# Mutations in a helical minibinder against a DUF4298 domain-containing protein

Target, the DUF4298 domain-containing protein of *Bacteroides heparinolyticus* (possibly a single domain of it): MEKEDFKHVSQMESILDRHSALLEQMSDLLERFDKSQEEYKQLREYYHSEQYLIDVQQADRGKIPAGVKCGVLSEDAVYNMIGDNYDTAVRMLEVATGILKAH

Starting design, a 74-residue minibinder: NLIEIVRRIAKITNSAIKRRLRELMRRLEEVEEAGAGSGEESEEERELREAALETWQLYIAVRFSFRFIIRALQ

Backbone model:
């Protein structure tokens, strides 16, 4: 029998390989994202804090040394990240629901 | 449409809270400069600092509230 007679098997194996690789990557990323929520909470708490306002005030006064990154003190960076974290959670529910409904 | 009305209200509300925060921070800076030689925080300085923090936390909460409402309407 010729290899061409089994082209459909090769096509299915290719799908298996790609989807299995995606599942491995997704599992790793979900674990890292879950563990990252602790540090995310710490950053979120800082953003709501009096210390954040103090630090912003010092930045406005030019007191932050050159070489110290302070993008975290921008008005929108942390706000946007918090919103993106929530939107990501919503998207995860949407994708998971779609998978389960099709099962 | 409703989404556009809500966006306009959000812009007005967020701008008003932000203006109040800037005024509180400016006033705090004036009071801090007036007391620079004492080394102790005055009651007025403490009250302004608390008001600024409350206003900042309100600003964050209101911005997220409008974000959620607009997303829910889409």
């Amino acid at each position: 029998m010729e290899k061409e007679d089994f082209k459909h098997v090769s096509q299915m194996e290719s799908i298996l390989d790609r989807h299995s690789a995606l599942l491995e990557q997704m599992s790793d990323l979900l674990e890292r994202f879950d563990k990252s929520q602790e540090e995310y909470k710490q950053l979120r708490e800082y953003y709501h804090s009096e210390q954040y306002l103090i630090d912003v005030q010092q930045a406005d006064r030019g007191k932050i040394p050159a070489g110290v990154k302070c993008g975290v003190l921008s008005e929108d960076a942390v706000y946007n990240m918090i919103g993106d974290n929530y939107d990501t959670a919503v998207r995860m529910l949407e994708v998971a629901t779609g998978i389960l409904k099709a099962h | 449409n409703l989404i556009e009305i809500v966006r306009r209200i959000a812009k007005i509300t967020n701008s008003a809270i932000k203006r109040r925060l800037r005024e509180l921070m400016r006033r705090l800076e004036e009071v801090e400069e007036a007391g620079a030689g004492s080394g102790e925080e005055s009651e007025e300085e403490r009250e302004l600092r608390e008001a600024a923090l409350e206003t900042w936390q309100l600003y964050i909460a209101v911005r997220f509230s409008f974000r959620f409402i607009i997303r829910a309407l889409q």

The site is mostly helical. One part runs from target Tyr47 to Arg61, and the other from Glu75 to Asp87, where acidic side chains mingle with Tyr79, Ile82 and Tyr86. The binder's second helix lies across both parts, while its first helix reaches target Gln57 and Glu75.

All structures and binding outcomes here are computed, not measured. Each mutant is built on and compared with the working design, the best design up to that point.

## Glu32 to Gln

This first-helix mutant is predicted to bind better than the starting design. Binder Glu32 only grazes target Arg61, whereas Gln32 hydrogen-bonds to target Gln57 and Arg61. An amide can both donate and accept hydrogen bonds, which may suit this pair of partners. Elsewhere, binder Arg63 gains a hydrogen bond to target Tyr47, and binder Arg49 stops packing against target Glu50. Gln32 is carried forward.

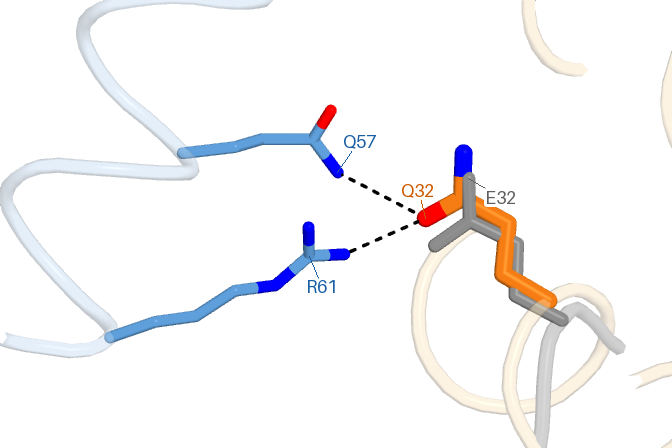
Binder Glu32 to Gln, with the old side chain in gray, the new one in orange, and target Gln57 and Arg61 in blue. Each close-up shows one of several predicted models, with close polar atoms joined by dashes; the description keeps to bonds found in a majority of the models.

## Lys18 to Arg

The mutation is predicted to be harmless but no help, and Lys18 stays. From the first helix, either side chain rests against target Glu75 and forms a salt bridge with it, so the two cations appear interchangeable. Binder Arg63 loses its hydrogen bond to target Tyr47 at no evident cost.

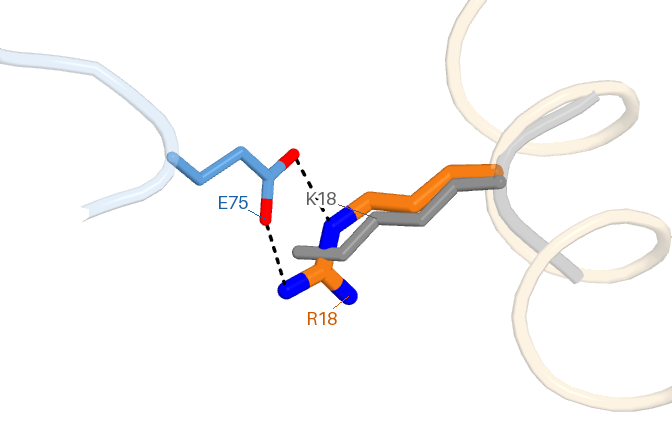
Binder Lys18 to Arg beside target Glu75.

## Arg63 to Asn, Phe64 to Trp and Arg71 to Asn

This second-helix mutant scores far below the working design and is dropped. Beforehand, binder Arg63 forms a salt bridge with target Asp76 amid a hydrogen-bond network, and binder Phe64 lies against target Tyr79 and Ile82. Binder Arg71 pairs with target Asp87 and touches Val90. The mutant cannot be placed reliably on the target, so its contacts are unknown, and this result alone cannot apportion the loss.

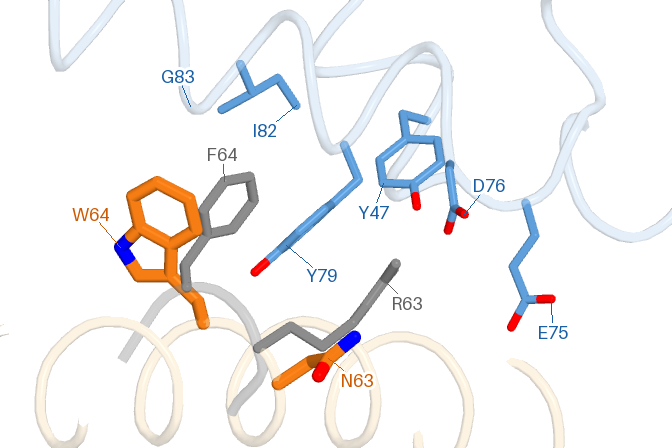
Binder Arg63 to Asn and Phe64 to Trp, with target Tyr47, Glu75, Asp76, Tyr79 and Ile82.

## Asn14 to Leu, Thr55 to Val and Arg67 to Phe

The combination comes out level in the prediction and is not kept. Binder positions 14 and 55, in the first and second helices, make no lasting target contact before or after. Binder Arg67 lies over target Gly83 and forms salt bridges with Asp84 and Asp87. Phe67 still covers Gly83 and reaches target Tyr86, so new packing may offset the lost charge pairing. Binder Arg63 also loses hydrogen bonds to target Tyr47 and Tyr79.

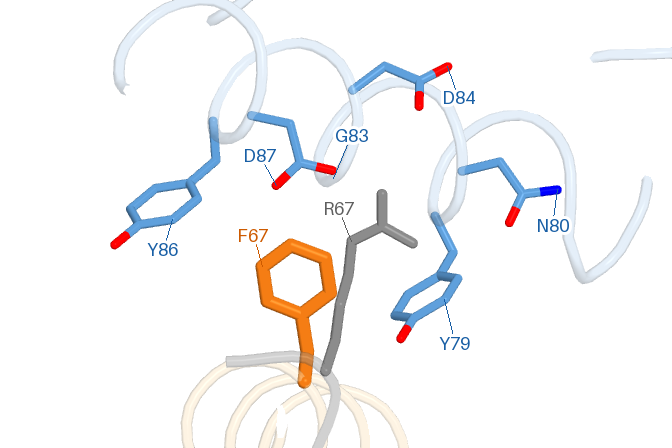
Binder Arg67 to Phe near target Gly83, Asp84, Tyr86 and Asp87.

## Met25 to Phe

Phenylalanine at this first-helix position is expected to hurt, so Met25 remains. The methionine leans on target Gln57, and the ring adds contact with target Leu53. However, binder Gln32 loses its hydrogen bond to target Gln57, and binder Lys18 and Tyr59 no longer pack against target Glu75. The rigid ring may disturb a fit that flexible methionine allows.

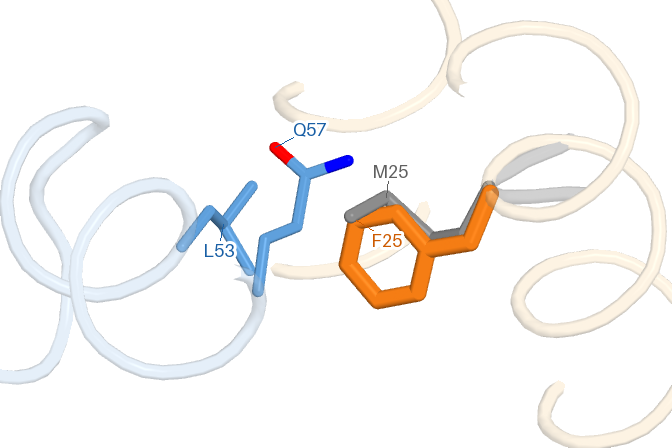
Binder Met25 to Phe with target Leu53 and Gln57.

## Gln57 to Glu, Arg67 to Lys and Arg71 to Leu

This second-helix mutant is predicted to bind much worse and is set aside. Binder Gln57 hydrogen-bonds to the backbone of target His48, and Glu57 still bonds to that residue and packs against it. Binder Lys67 keeps the salt bridge to target Asp87 but loses Asp84 and Gly83, while binder Leu71 gives up target Asp87 and Val90. Binder Lys18 and Tyr59 also loosen their hold on target Glu75. Reduced pairing with the acidic surface is a plausible cause, though no mutation is isolated.

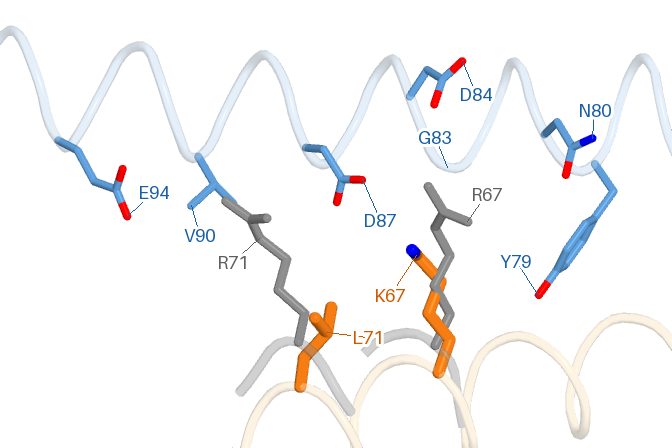
Binder Arg67 to Lys and Arg71 to Leu, with target Gly83, Asp84, Asp87 and Val90.

## Phe64 to Tyr

The tyrosine mutant comes out behind in the prediction and is not adopted. Both rings sit against target Tyr79 and Ile82, and binder Tyr64 adds a hydrogen bond to the Tyr79 backbone. The contacts do not explain the loss; perhaps partly burying a hydroxyl costs more than the bond repays.

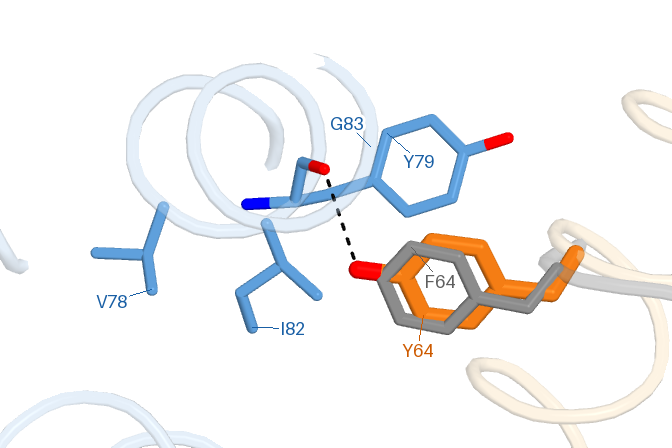
Binder Phe64 to Tyr among target Val78, Tyr79, Ile82 and Gly83.

## Arg63 to Asn

Alone, this mutation is predicted to be very harmful, and Arg63 is retained. The arginine pairs with target Asp76 and hydrogen-bonds to target Tyr47 and the Glu75 backbone. It also lies along target Tyr79, bonding to it through its own backbone. With Asn63, no dependable model of the complex emerges. A short, neutral side chain probably cannot span these partners, and this mutation could by itself account for the loss in the earlier mutant containing it.

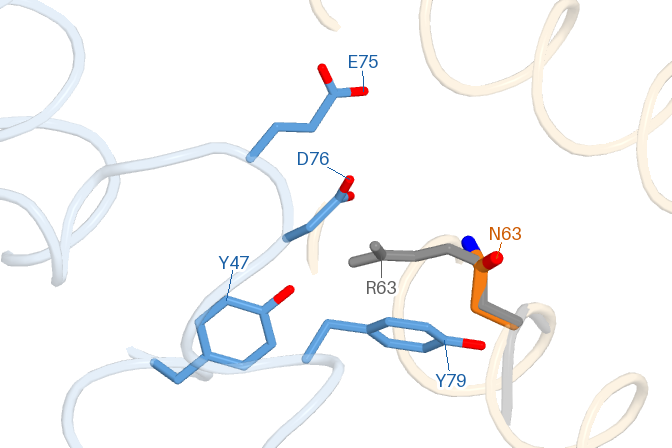
Binder Arg63 to Asn with target Tyr47, Glu75, Asp76 and Tyr79.

## Leu53 to Lys

This second-helix mutant scores far below the working design, which keeps its leucine. Binder Leu53 nestles against target Glu50 and Leu53, but lysine retains only the Glu50 contact. The position seems to need nonpolar packing despite the nearby acid. Binder Arg49 regains packing with target Glu50, while binder Tyr59 loses packing with target Glu75 and binder Arg63 its bond to target Tyr47.

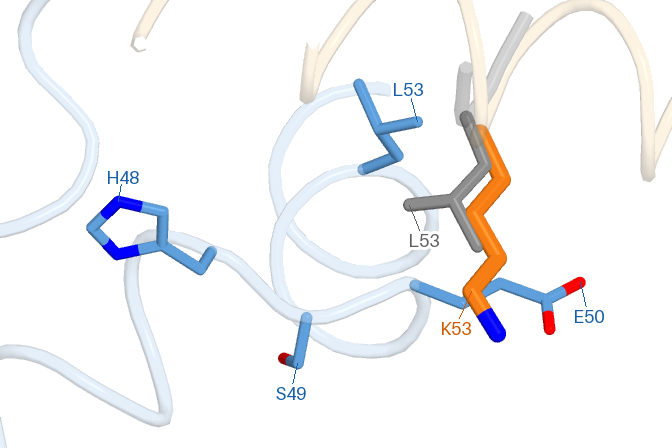
Binder Leu53 to Lys near target His48, Ser49, Glu50 and Leu53.

## Gln32 to Glu, Trp56 to Arg and Phe64 to Leu

Together these mutations are expected to hurt greatly, and none is kept. Binder Trp56, in the second helix, packs against target Tyr47, Tyr52 and Leu53 and hydrogen-bonds to the Tyr47 backbone. Arg56 preserves the bond but packs only with Tyr52. Binder Glu32 trades the amide's hydrogen bonds for a salt bridge with target Arg61, and binder Leu64 still meets target Tyr79 and Ile82. Among other shifts, binder Tyr59 disengages from target Glu75. Losing the broad indole surface may matter, but its share cannot be separated.

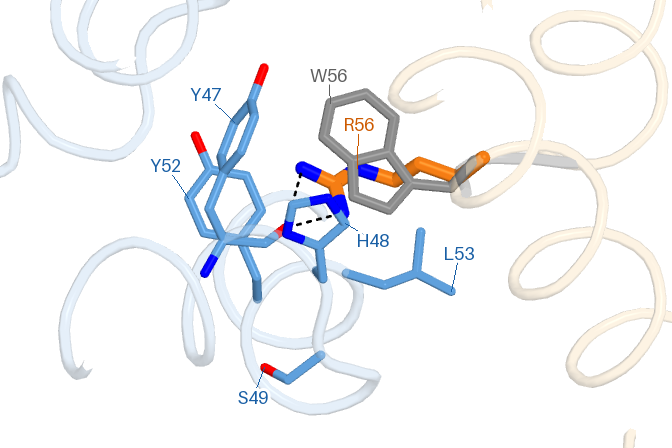
Binder Trp56 to Arg with target Tyr47, Tyr52 and Leu53.

## Leu53 to Ala, Phe64 to Met and Phe68 to His

The prediction puts this second-helix mutant far behind, leaving the working design unchanged. Binder Met64 keeps contact with target Tyr79 and Ile82, and binder His68, like Phe68, rests on target Tyr86. Binder Ala53 touches target Glu50 but no longer reaches target Leu53. Lysine loses the same contact, which casts suspicion on the alanine. Binder Gln57 gains a hydrogen bond to target His48, and binder Tyr59 loses packing with target Glu75.

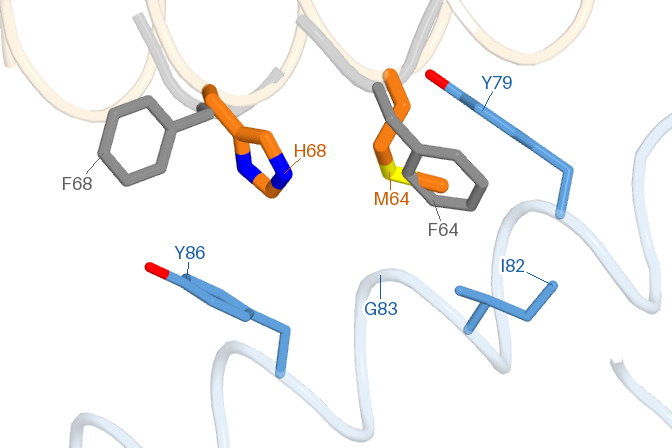
Binder Phe64 to Met and Phe68 to His, with target Tyr79, Ile82, Gly83 and Tyr86.

## Lys18 to Thr, Glu29 to Arg and Tyr59 to His

This mutant is predicted to bind worse and is discarded. Binder Lys18 and Tyr59 hold target Glu75 from separate helices, by a salt bridge and a hydrogen bond respectively, and neither shorter replacement keeps a stable contact. In the first helix, binder Glu29 pairs with target Arg61, whereas Arg29 merely brushes target Gln57. Binder Arg63 also loses bonds to target Tyr47 and Tyr79. Any of these polar losses could contribute.

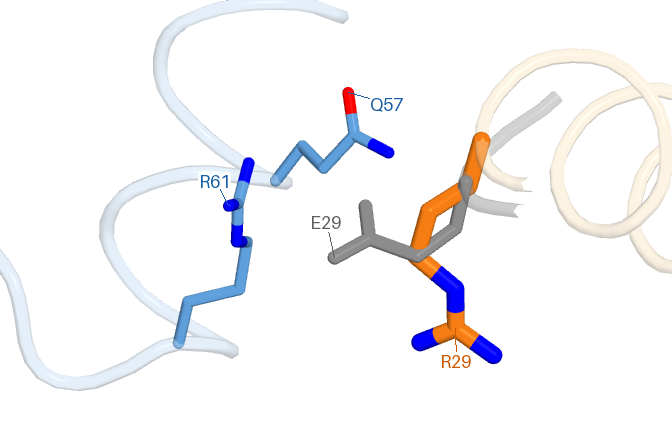
Binder Glu29 to Arg beside target Gln57 and Arg61.

## Thr13 to Ile, Phe64 to Met and Phe68 to His

This combination scores above the working design, and all three mutations are carried forward. Binder position 13, in the first helix, has no persistent target contact with either residue. Binder Met64 keeps target Tyr79 and Ile82 and adds Gly83, while binder His68 stays on target Tyr86. Methionine may mould to the surface better, or isoleucine may stabilize the binder's helix, but no mutant separates these effects. The result also suggests that Ala53 is the liability in the earlier mutant with Met64 and His68.

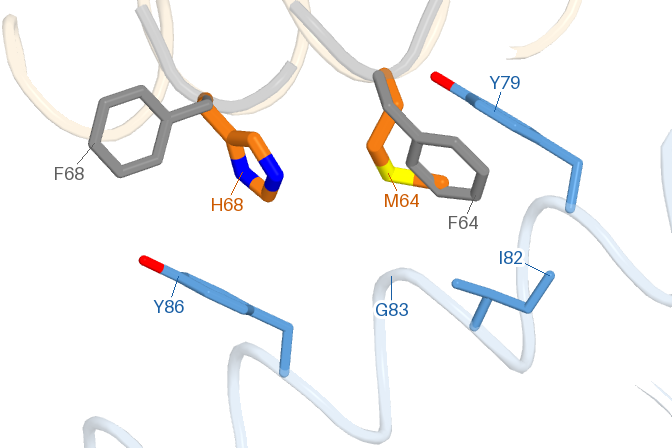
Target Tyr79, Ile82, Gly83 and Tyr86 around binder Phe64 to Met and Phe68 to His.

## Gln57 to Trp

Tryptophan here is predicted to be strongly harmful, so binder Gln57 stays. Trp57 preserves the hydrogen bond to the backbone of target His48 and adds packing against that residue, while binder Leu53 loses touch with target Ser49. These small shifts do not readily explain so large a loss, although the bulky ring may alter how the helix sits.

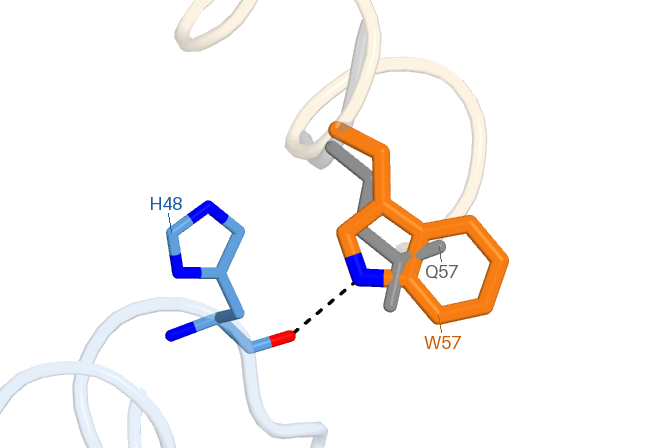
Binder Gln57 to Trp beside target His48.

## Ser38 to Glu

The mutant scores about level with the working design and is not retained. Binder position 38 lies in the loop between the helices, where neither residue engages the target, so the added charge presumably has no partner there.

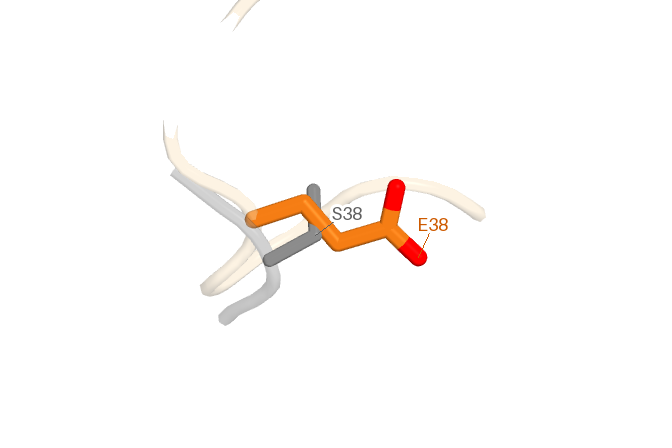
Binder Ser38 to Glu, with no target residue near enough to draw.

## Gly39 to Glu

This mutation is expected neither to help nor to hurt, and Gly39 remains. Neither residue makes a sustained target contact, and the binder's loop appears to tolerate losing glycine's flexibility.

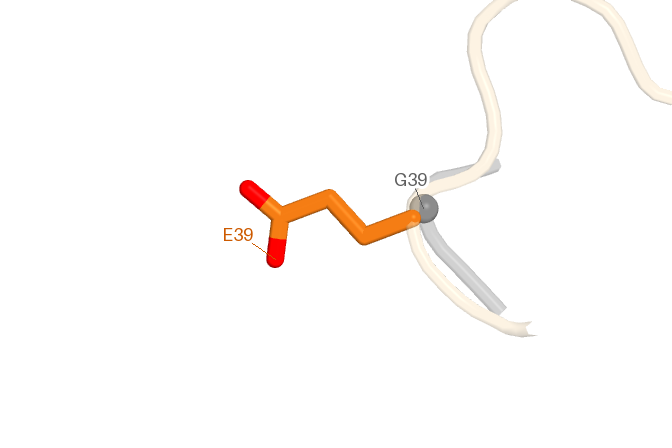
Binder Gly39 to Glu, too far from the target for any of its residues to appear.

## The final design and what the target favors

The best design carries Thr13 to Ile, Glu32 to Gln, Phe64 to Met and Phe68 to His. It is predicted to bind far better than the starting design, and its interface is modelled with confidence.

Final sequence: NLIEIVRRIAKIINSAIKRRLRELMRRLEEVQEAGAGSGEESEEERELREAALETWQLYIAVRMSFRHIIRALQ

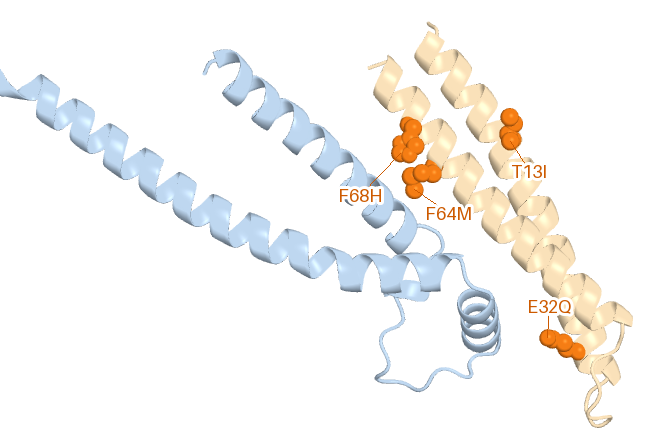
The final complex, with the target in pale blue, the binder in pale orange, and side chains that differ from the start as orange spheres.

The predictions favor a second helix that combines nonpolar packing with positive charge. Single mutations argue most clearly for binder Arg63, reaching target Asp76 and its neighbours, and binder Leu53, against target Glu50 and Leu53. Combined mutations give less direct support to binder Trp56 over target Tyr47 and Tyr52, and to binder Arg67 and Arg71 at the acidic patch of target Asp84 and Asp87, although Phe67 is tolerated in one combination. Binder position 64 suits nonpolar Met or Phe, and position 68 accepts a His or Phe ring against target Tyr86.

Around this core, the predictions favor an amide at binder position 32 and either Lys or Arg at 18. More tentatively, they favor binder Glu29 opposite target Arg61 and binder Tyr59 beside target Glu75. In the binder, they disfavor a short neutral residue at 63, lysine or probably alanine at 53, tyrosine at 64, and bulky rings at 25 and 57, even where these add contacts. Glutamate at loop position 38 or 39 offers no predicted gain.